The target, a Propionibacteriales protein of the 4'-phosphopantetheinyl transferase superfamily: MIRGIGLDCASISETGRLIRELGETYTTYAFTEAEIDTARSVERPDVHFAVRFAVKEAVYKAIAHLTPAKHFDLRIVETLVREDGTPYVSISQSLEEQLASAGVRGLHLTVSHGQDLAFAFVVATDE

The starting 68-residue minibinder: NSSFSGMKLSEEDMRKVAEAGFKIVKKLKEEEGLSKEEEEELISYVKRALPERFGEEAVEVFEEILSQ

Backbone model:
């Protein structure tokens, strides 16, 4: 059964501007070490960060109505990439606890980007 | 950020988000084996979420893709 859906986006150009203006102050605020380290080897770091920011927001939207949590640490939602290039949400212990309390057993993710927007769809399921 | 005020959406951006919406429906059908009712509920969720972020044009593009 579907428990929730989240759709969000992030501007690639605005993400790039934030990184240029704030540097590590911004990236360490919103992203994990793994996400930051991966950005050093990708062709388009601004897209990389914009996609992952959209995922963090989309996960929150998919589950917020199912949990009492009022705040959501962006860093607990970590997007990694499988060997075949498919992105997925890494389940930390903290995220797993929130998912369990919400009756969520699965997070399904699709990402994309166009000219200036990165997009994330997240579907939360009970199985 | 959830605000789109002052943001210009390209036709490519609208198509890409609508295609991502279609892909999540297809992915769930294949992975979870959705009933017809569950598939229709998921499509309905996508149609409600798209206007909140991207306006009604994105719903029209999504519906166009579904009809193909």
């Amino acid at each position: 059964m579907i428990r929730g859906i989240g759709l969000d986006c992030a501007s690639i150009s605005e993400t790039g501007r934030l990184i240029r203006e704030l540097g590590e102050t911004y990236t360490t605020y919103a992203f994990t070490e793994a996400e930051i380290d991966t950005a050093r080897s990708v062709e388009r770091p601004d897209v990389h960060f914009a996609v992952r920011f959209a995922v963090k927001e989309a996960v929150y939207k998919a589950i917020a109505h199912l949990t009492p949590a009022k705040h959501f640490d962006l860093r607990i939602v970590e997007t990694l990439v499988r060997e075949d290039g498919t992105p997925y949400v890494s389940i930390s212990q903290s995220l797993e606890e929130q998912l369990a309390s919400a009756g969520v057993r699965g997070l399904h993710l699709t990402v994309s980007h166009g000219q200036d927007l990165a997009f994330a769809f997240v579907v939360a399921t009970d199985e | 950020n959830s605000s789109f005020s002052g943001m210009k959406l390209s036709e490519e951006d609208m198509r890409k988000v609508a295609e991502a919406g279609f892909k999540i429906v297809k992915k769930l059908k294949e992975e979870e084996g959705l009933s017809k009712e569950e598939e229709e509920e998921l499509i309905s969720y996508v149609k409600r979420a798209l206007p909140e972020r991207f306006g009604e044009e994105a719903v029209e593009v999504f519906e166009e893709i579904l009809s193909q």

The site is mostly β-sheet, with a hydrophobic face formed by target I5, L7, L117, F119, F121 and V123 and polar groups at D8, H108, T110, S112 and Q115. The binder covers it with two helices and an N-terminal loop. All structures here are computed, and every binding outcome is a prediction drawn from them rather than a measurement.

Each mutant is compared with the reference, the best design so far, which is initially the starting sequence. The first combines E38A and F54Y in helix 2, where E38 grazes target M1 and I2, and F54 rests against target L7, C9, L117 and F119. Scoring the pair suggests far poorer binding, and no reliable pose emerges. Burying a hydroxyl among those hydrophobic side chains could be costly, but the two mutations cannot be separated.

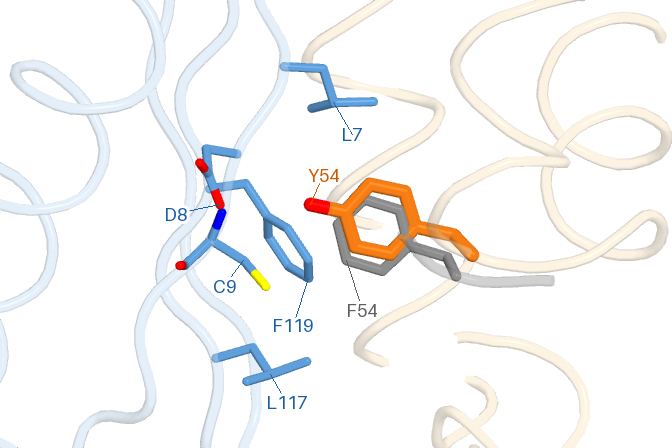
F54Y, with the old side chain in gray, the new in orange, and target L7, D8, C9, L117 and F119 in blue. Each close-up shows one of several predicted models, with close polar atoms joined by dashes; the text goes by what most predictions agree on, which may be fewer bonds.

E37A removes a helix 2 charge that has no lasting contact with the target. The predicted binding call is essentially no change. Alanine makes no steady contact either, and the reference stays.

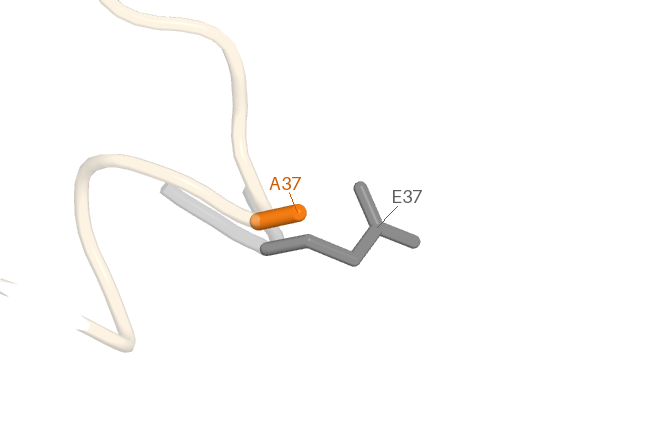
E37A, with no target residue near enough to draw.

V46I enlarges a helix 2 residue lying against target F121. Predicted affinity goes up, and this mutant becomes the reference. Isoleucine keeps that contact and binder V17 now reaches the same ring, so the extra carbon probably tightens the packing around it.

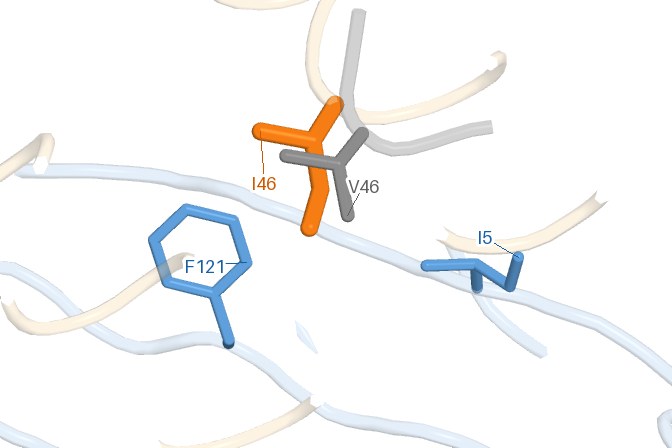
V46I beside target I5 and F121.

D13Q and A20T alter helix 1. D13 hydrogen-bonds to the target backbone from Q115 to L117, while A20 touches target F121 and has a backbone hydrogen bond with T110. Once both are made, the binder is expected to grip more tightly, and both are kept. Q13 retains only the Q115 backbone bond, but T20 adds packing on target T110 and V111 and a hydrogen bond to S112. Threonine's methyl and hydroxyl seem suited to this mixed surface, though either mutation could supply the gain.

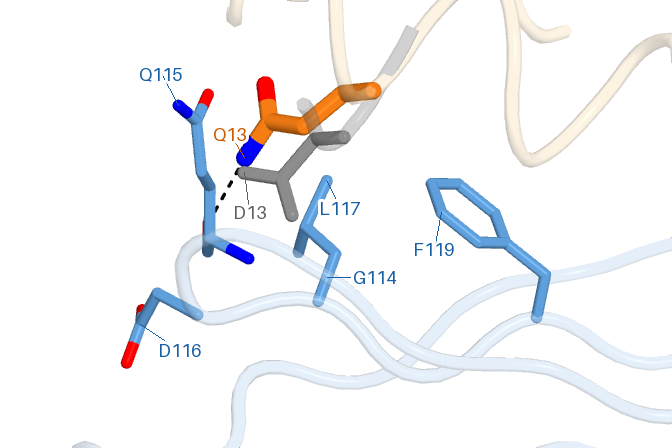
D13Q beside target G114, Q115, D116, L117 and F119.

S10T, Y45L and R53K come together. Loop residue S10 hydrogen-bonds to target Q115, Y45 covers target I2 and I5, and R53 touches target L7 and pairs with D8, near the like charge of K61. Here the trio raises predicted binding and joins the reference. T10 keeps the hydrogen bond, L45 the I5 contact and K53 the salt bridge. With nothing new formed, the contacts leave the gain unexplained.

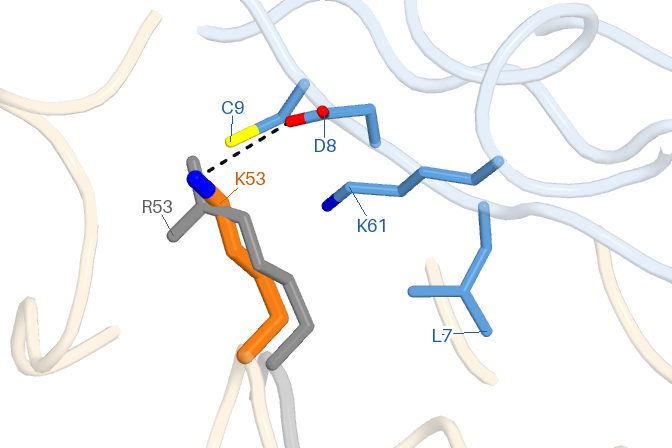
R53K beside target L7, D8, C9 and K61.

F4L and L9Y change the binder's loop, where F4 lies on target C9, A10, S11 and L117, and L9 just brushes L117. Set against the reference, this mutant is predicted to bind about the same and is not kept. L4 loses hold of the target while Y9 picks up C9 and L117, so one ring may stand in for the other.

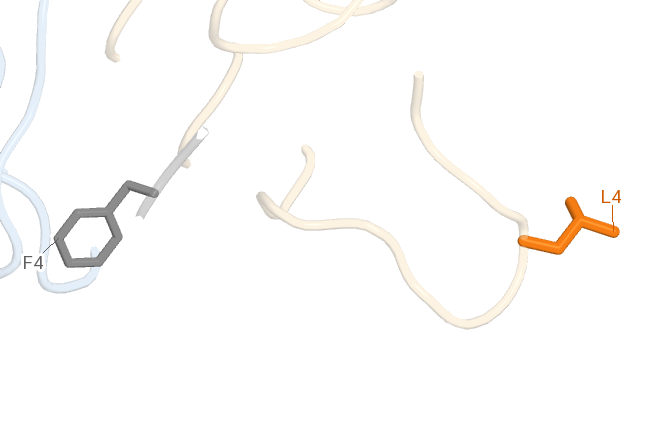
F4L, with the old binder overlaid on the new pose and no target residue within drawing range.

L42M replaces a helix 2 leucine seated against target I2 and V123. Scoring suggests much poorer binding, so leucine stays. M42 keeps V123 but loses I2, and binder T20 loses its backbone bond with target T110. An unbranched, flexible chain may fit this spot less well.

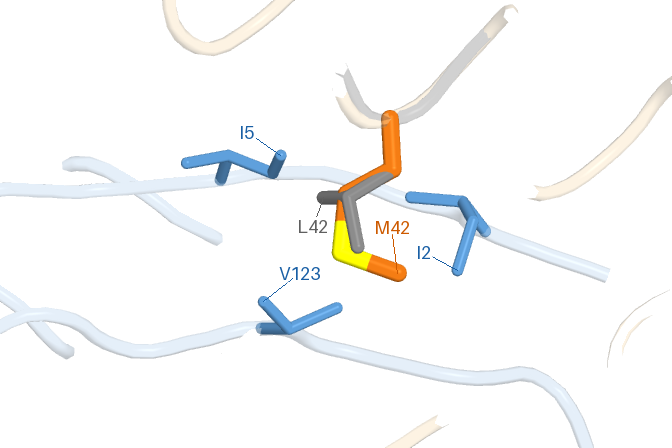
L42M beside target I2, I5 and V123.

G21K adds a side chain where helix 1 only skims target F121. The computed binding call is a large loss, with no dependable pose. Glycine probably permits a close approach that leaves no room for a long, charged residue.

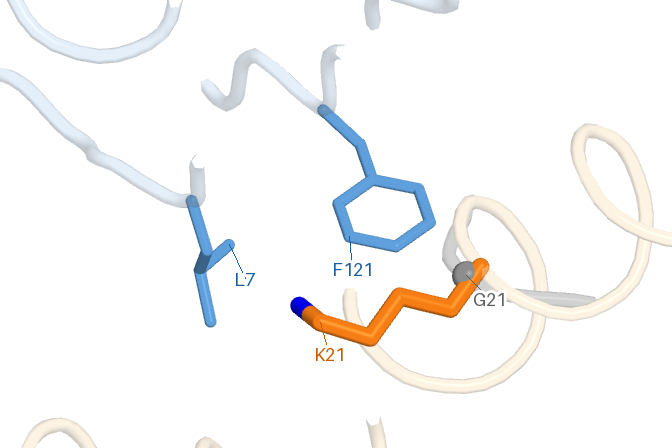
G21K beside target L7 and F121.

A49L enlarges a helix 2 residue touching target L7. Predicted affinity stays about the same, and alanine remains. L49 spreads over target I5, G6 and L7, but binder L42 loses target V123 and binder L50 loses L7, suggesting that packing is merely redistributed.

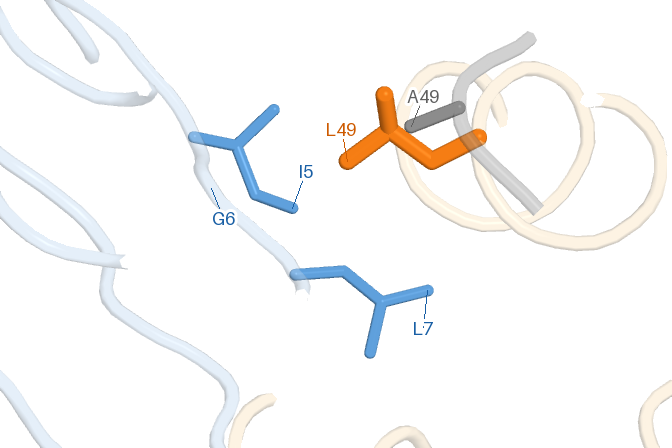
A49L beside target I5, G6 and L7.

L42Y puts a ring where leucine meets target I2 and V123. With it, the binder is expected to grip far more loosely than the reference does. There is no trustworthy pose to inspect, but tyrosine is plausibly too bulky.

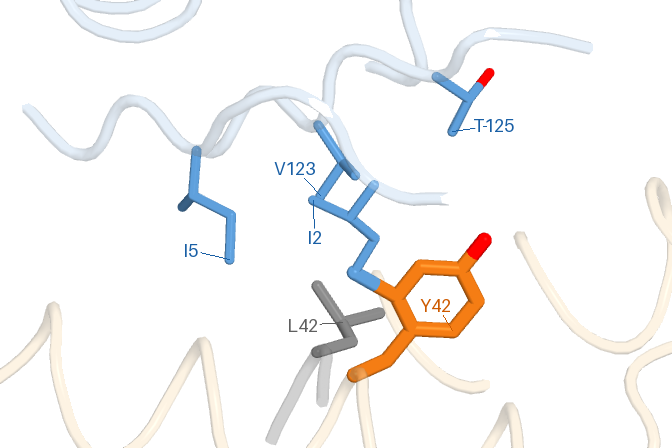
L42Y beside target I2, I5, V123 and T125.

K16I and P51Y change one residue in each helix. K16 leans on target F119, while P51 has no stable target contact. Here the pair raises modelled binding and is carried forward. I16 covers target H113, G114 and F119, and binder E31 and E32 gain hydrogen bonds to target H108. Y51 stays off the target. Better hydrophobic packing at 16 could explain the gain, as could removing a proline from helix 2.

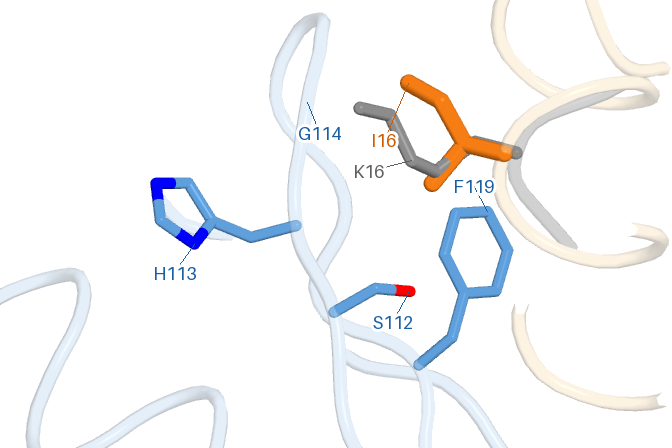
K16I beside target S112, H113, G114 and F119.

Q13H, L42S and L45F replace the glutamine bonded to target Q115 and two leucines on target I2, which also touch V123 and I5 respectively. Against the reference, this mutant is predicted to bind far more weakly. H13 and F45 preserve their predecessors' contacts, whereas S42 hardly reaches the target. That makes the small, polar serine the likeliest cause, though it is not tested alone.

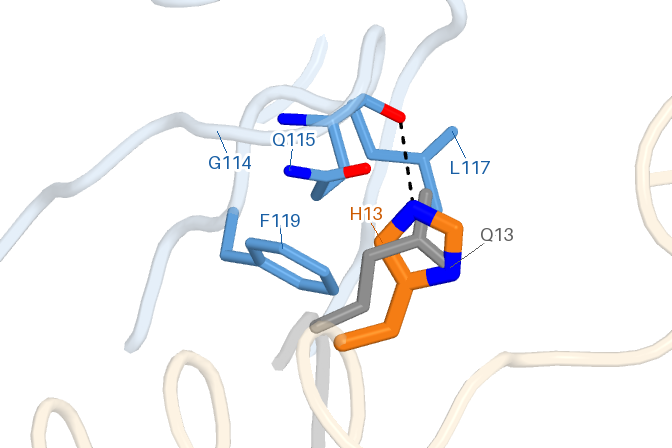
Q13H beside target G114, Q115, L117 and F119.

L42I moves the branch point of the side chain on target I2 and V123. Scoring suggests roughly unchanged binding, and leucine is retained. Like methionine, isoleucine keeps only V123, so losing I2 cannot by itself explain the methionine result. A compact, branched hydrophobe seems to be what matters.

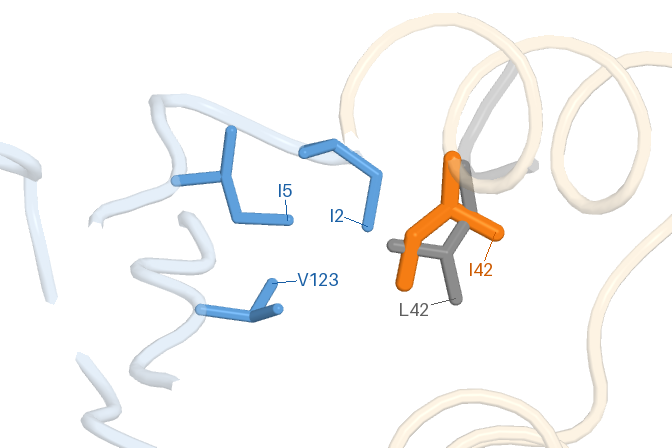
L42I beside target I2, I5 and V123.

I16M lengthens the residue covering target H113, G114 and F119. The predicted call is a loss. M16 reaches target S112 and L117 but leaves F119, and binder T10 and T20 lose hydrogen bonds. Isoleucine may seat this end of the helix better against the aromatic ring.

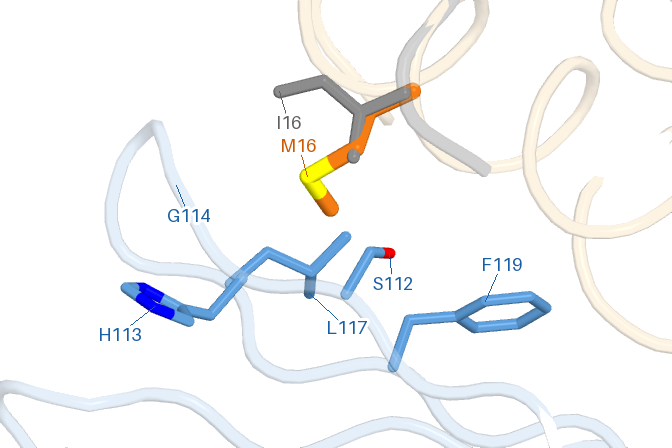
I16M beside target S112, H113, G114, L117 and F119.

I24V and L28F shift bulk along helix 1. I24 touches target L109, T110 and F121 through V123, and L28 touches target H108 and V123. Predicted affinity holds about level, and neither is adopted. V24 retains only T110 and F121, while F28 adds target T125, perhaps in compensation.

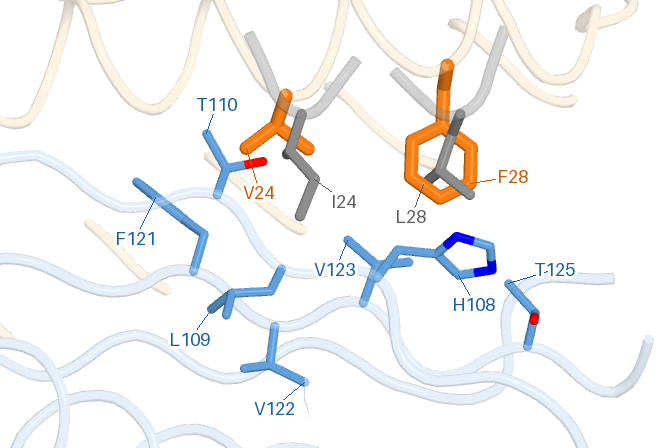
I24V and L28F beside target H108 to T110, F121 to V123, and T125.

E38P and L42G replace the glutamate skirting target M1 and I2 and the leucine on target I2 and V123. Once they are made, the modelled grip is far looser. The binder shifts, with P38 out of steady contact and G42 scarcely touching. Lost hydrophobic packing probably contributes, and both proline and glycine can destabilize a helix.

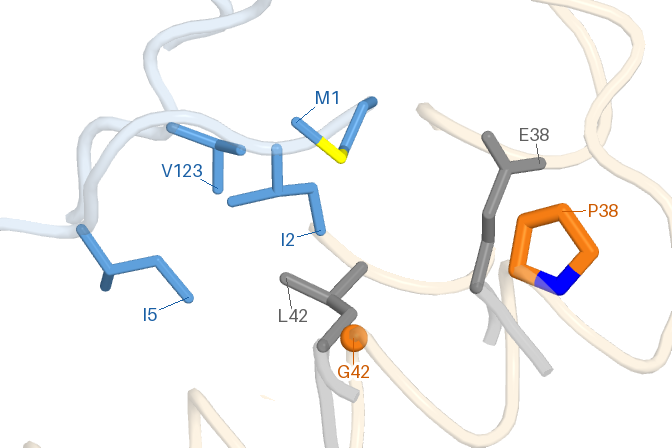
L42G and E38P beside target M1, I2, I5 and V123.

I24M, E31K and L45M span both helices. I24 sits on the target strands around T110 and F121, E31 hydrogen-bonds to target H108, and L45 covers target I2 and I5. Here predicted binding stays about steady, and the reference stands. M24 adds target H108 and M45 adds target G4, but both glutamate bonds to H108 disappear and K31 approaches the positive target R82. Extra packing may offset poorer polar interactions.

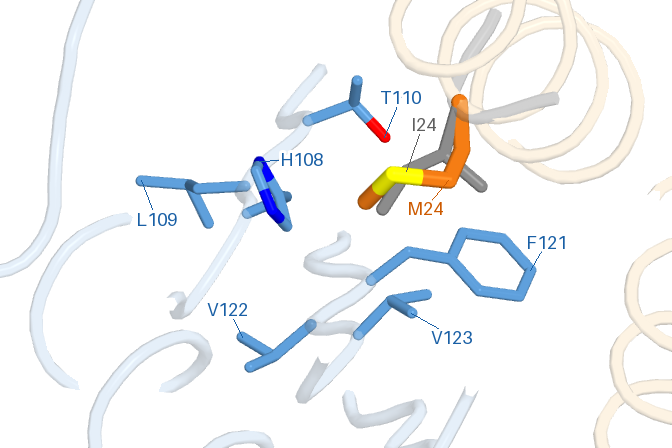
I24M beside target H108 to T110 and F121 to V123.

Q13V and A49E replace the glutamine bonded to the target Q115 backbone and the alanine on target L7. Compared with the reference, the mutant is predicted to bind more weakly. V13 touches target G114, Q115 and F119 without the hydrogen bond, and E49 sets a charge against hydrophobic L7. Either could account for the loss.

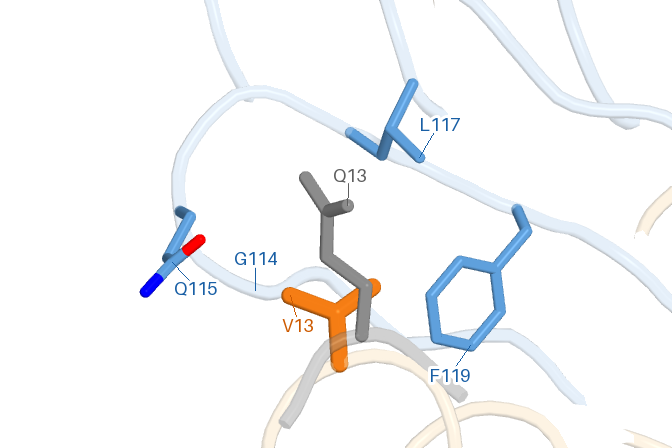
Q13V beside target G114, Q115, L117 and F119.

E32N neutralizes a helix 1 residue that bonds to target H108 but lies near the negative target E127. Scoring suggests little change in binding, so glutamate stays. N32 bonds to the E127 backbone, while both it and binder E31 let go of H108. The new bond and reduced repulsion may balance those losses.

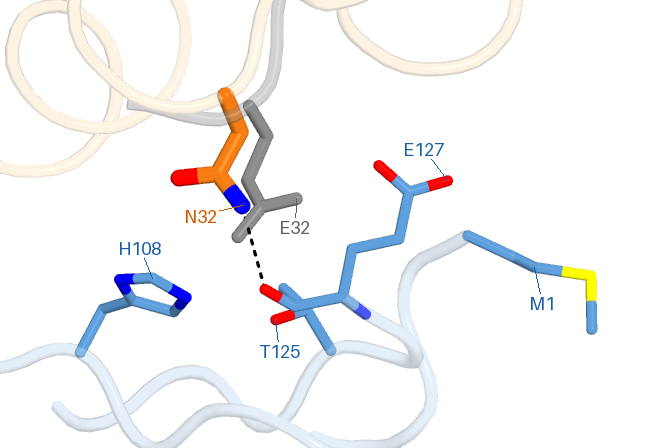
E32N beside target M1, H108, T125 and E127.

The best design carries S10T, D13Q, K16I, A20T, Y45L, V46I, P51Y and R53K. It has a confidently modelled interface and is predicted to bind far better than the start: NSSFSGMKLTEEQMRIVAETGFKIVKKLKEEEGLSKEEEEELISLIKRALYEKFGEEAVEVFEEILSQ

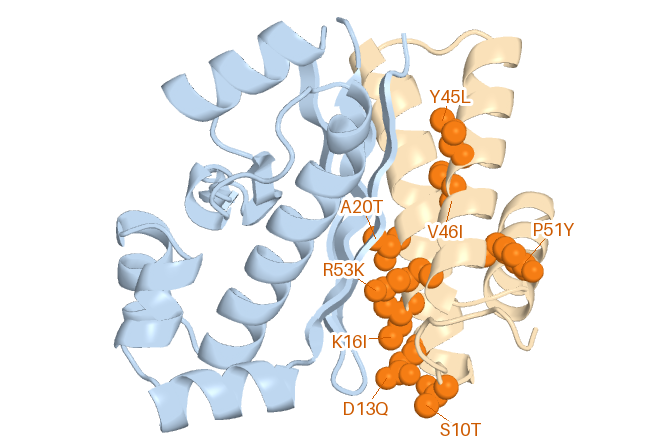
The final complex, with the target pale blue, the binder pale orange and side chains that differ from the start as orange spheres.

The predictions favor a binder that lays compact, branched hydrophobes on this sheet: isoleucine at 16 against target F119, isoleucine at 46 against target F121, and leucine or isoleucine at 42 against target V123. Binder I24, L28, L45, L50 and F54 complete the surface, with some latitude at 24, 28 and 45, and glycine suits the close approach at 21.

Around that core, the favored design places binder T10 and Q13 at target Q115, T20 at target T110 and S112, K53 at target D8, and E31 and E32 at target H108, although the bonds to H108 appear replaceable. The predictions disfavor methionine at 16 or 42, tyrosine at 42 and lysine at 21. On the weaker evidence of combined mutations, they also argue against serine or glycine at 42, tyrosine at 54, valine at 13 and glutamate at 49. Side chains that simply reach more of the target bring no dependable predicted gain, so aim for ones that fit while leaving their neighbors' contacts intact.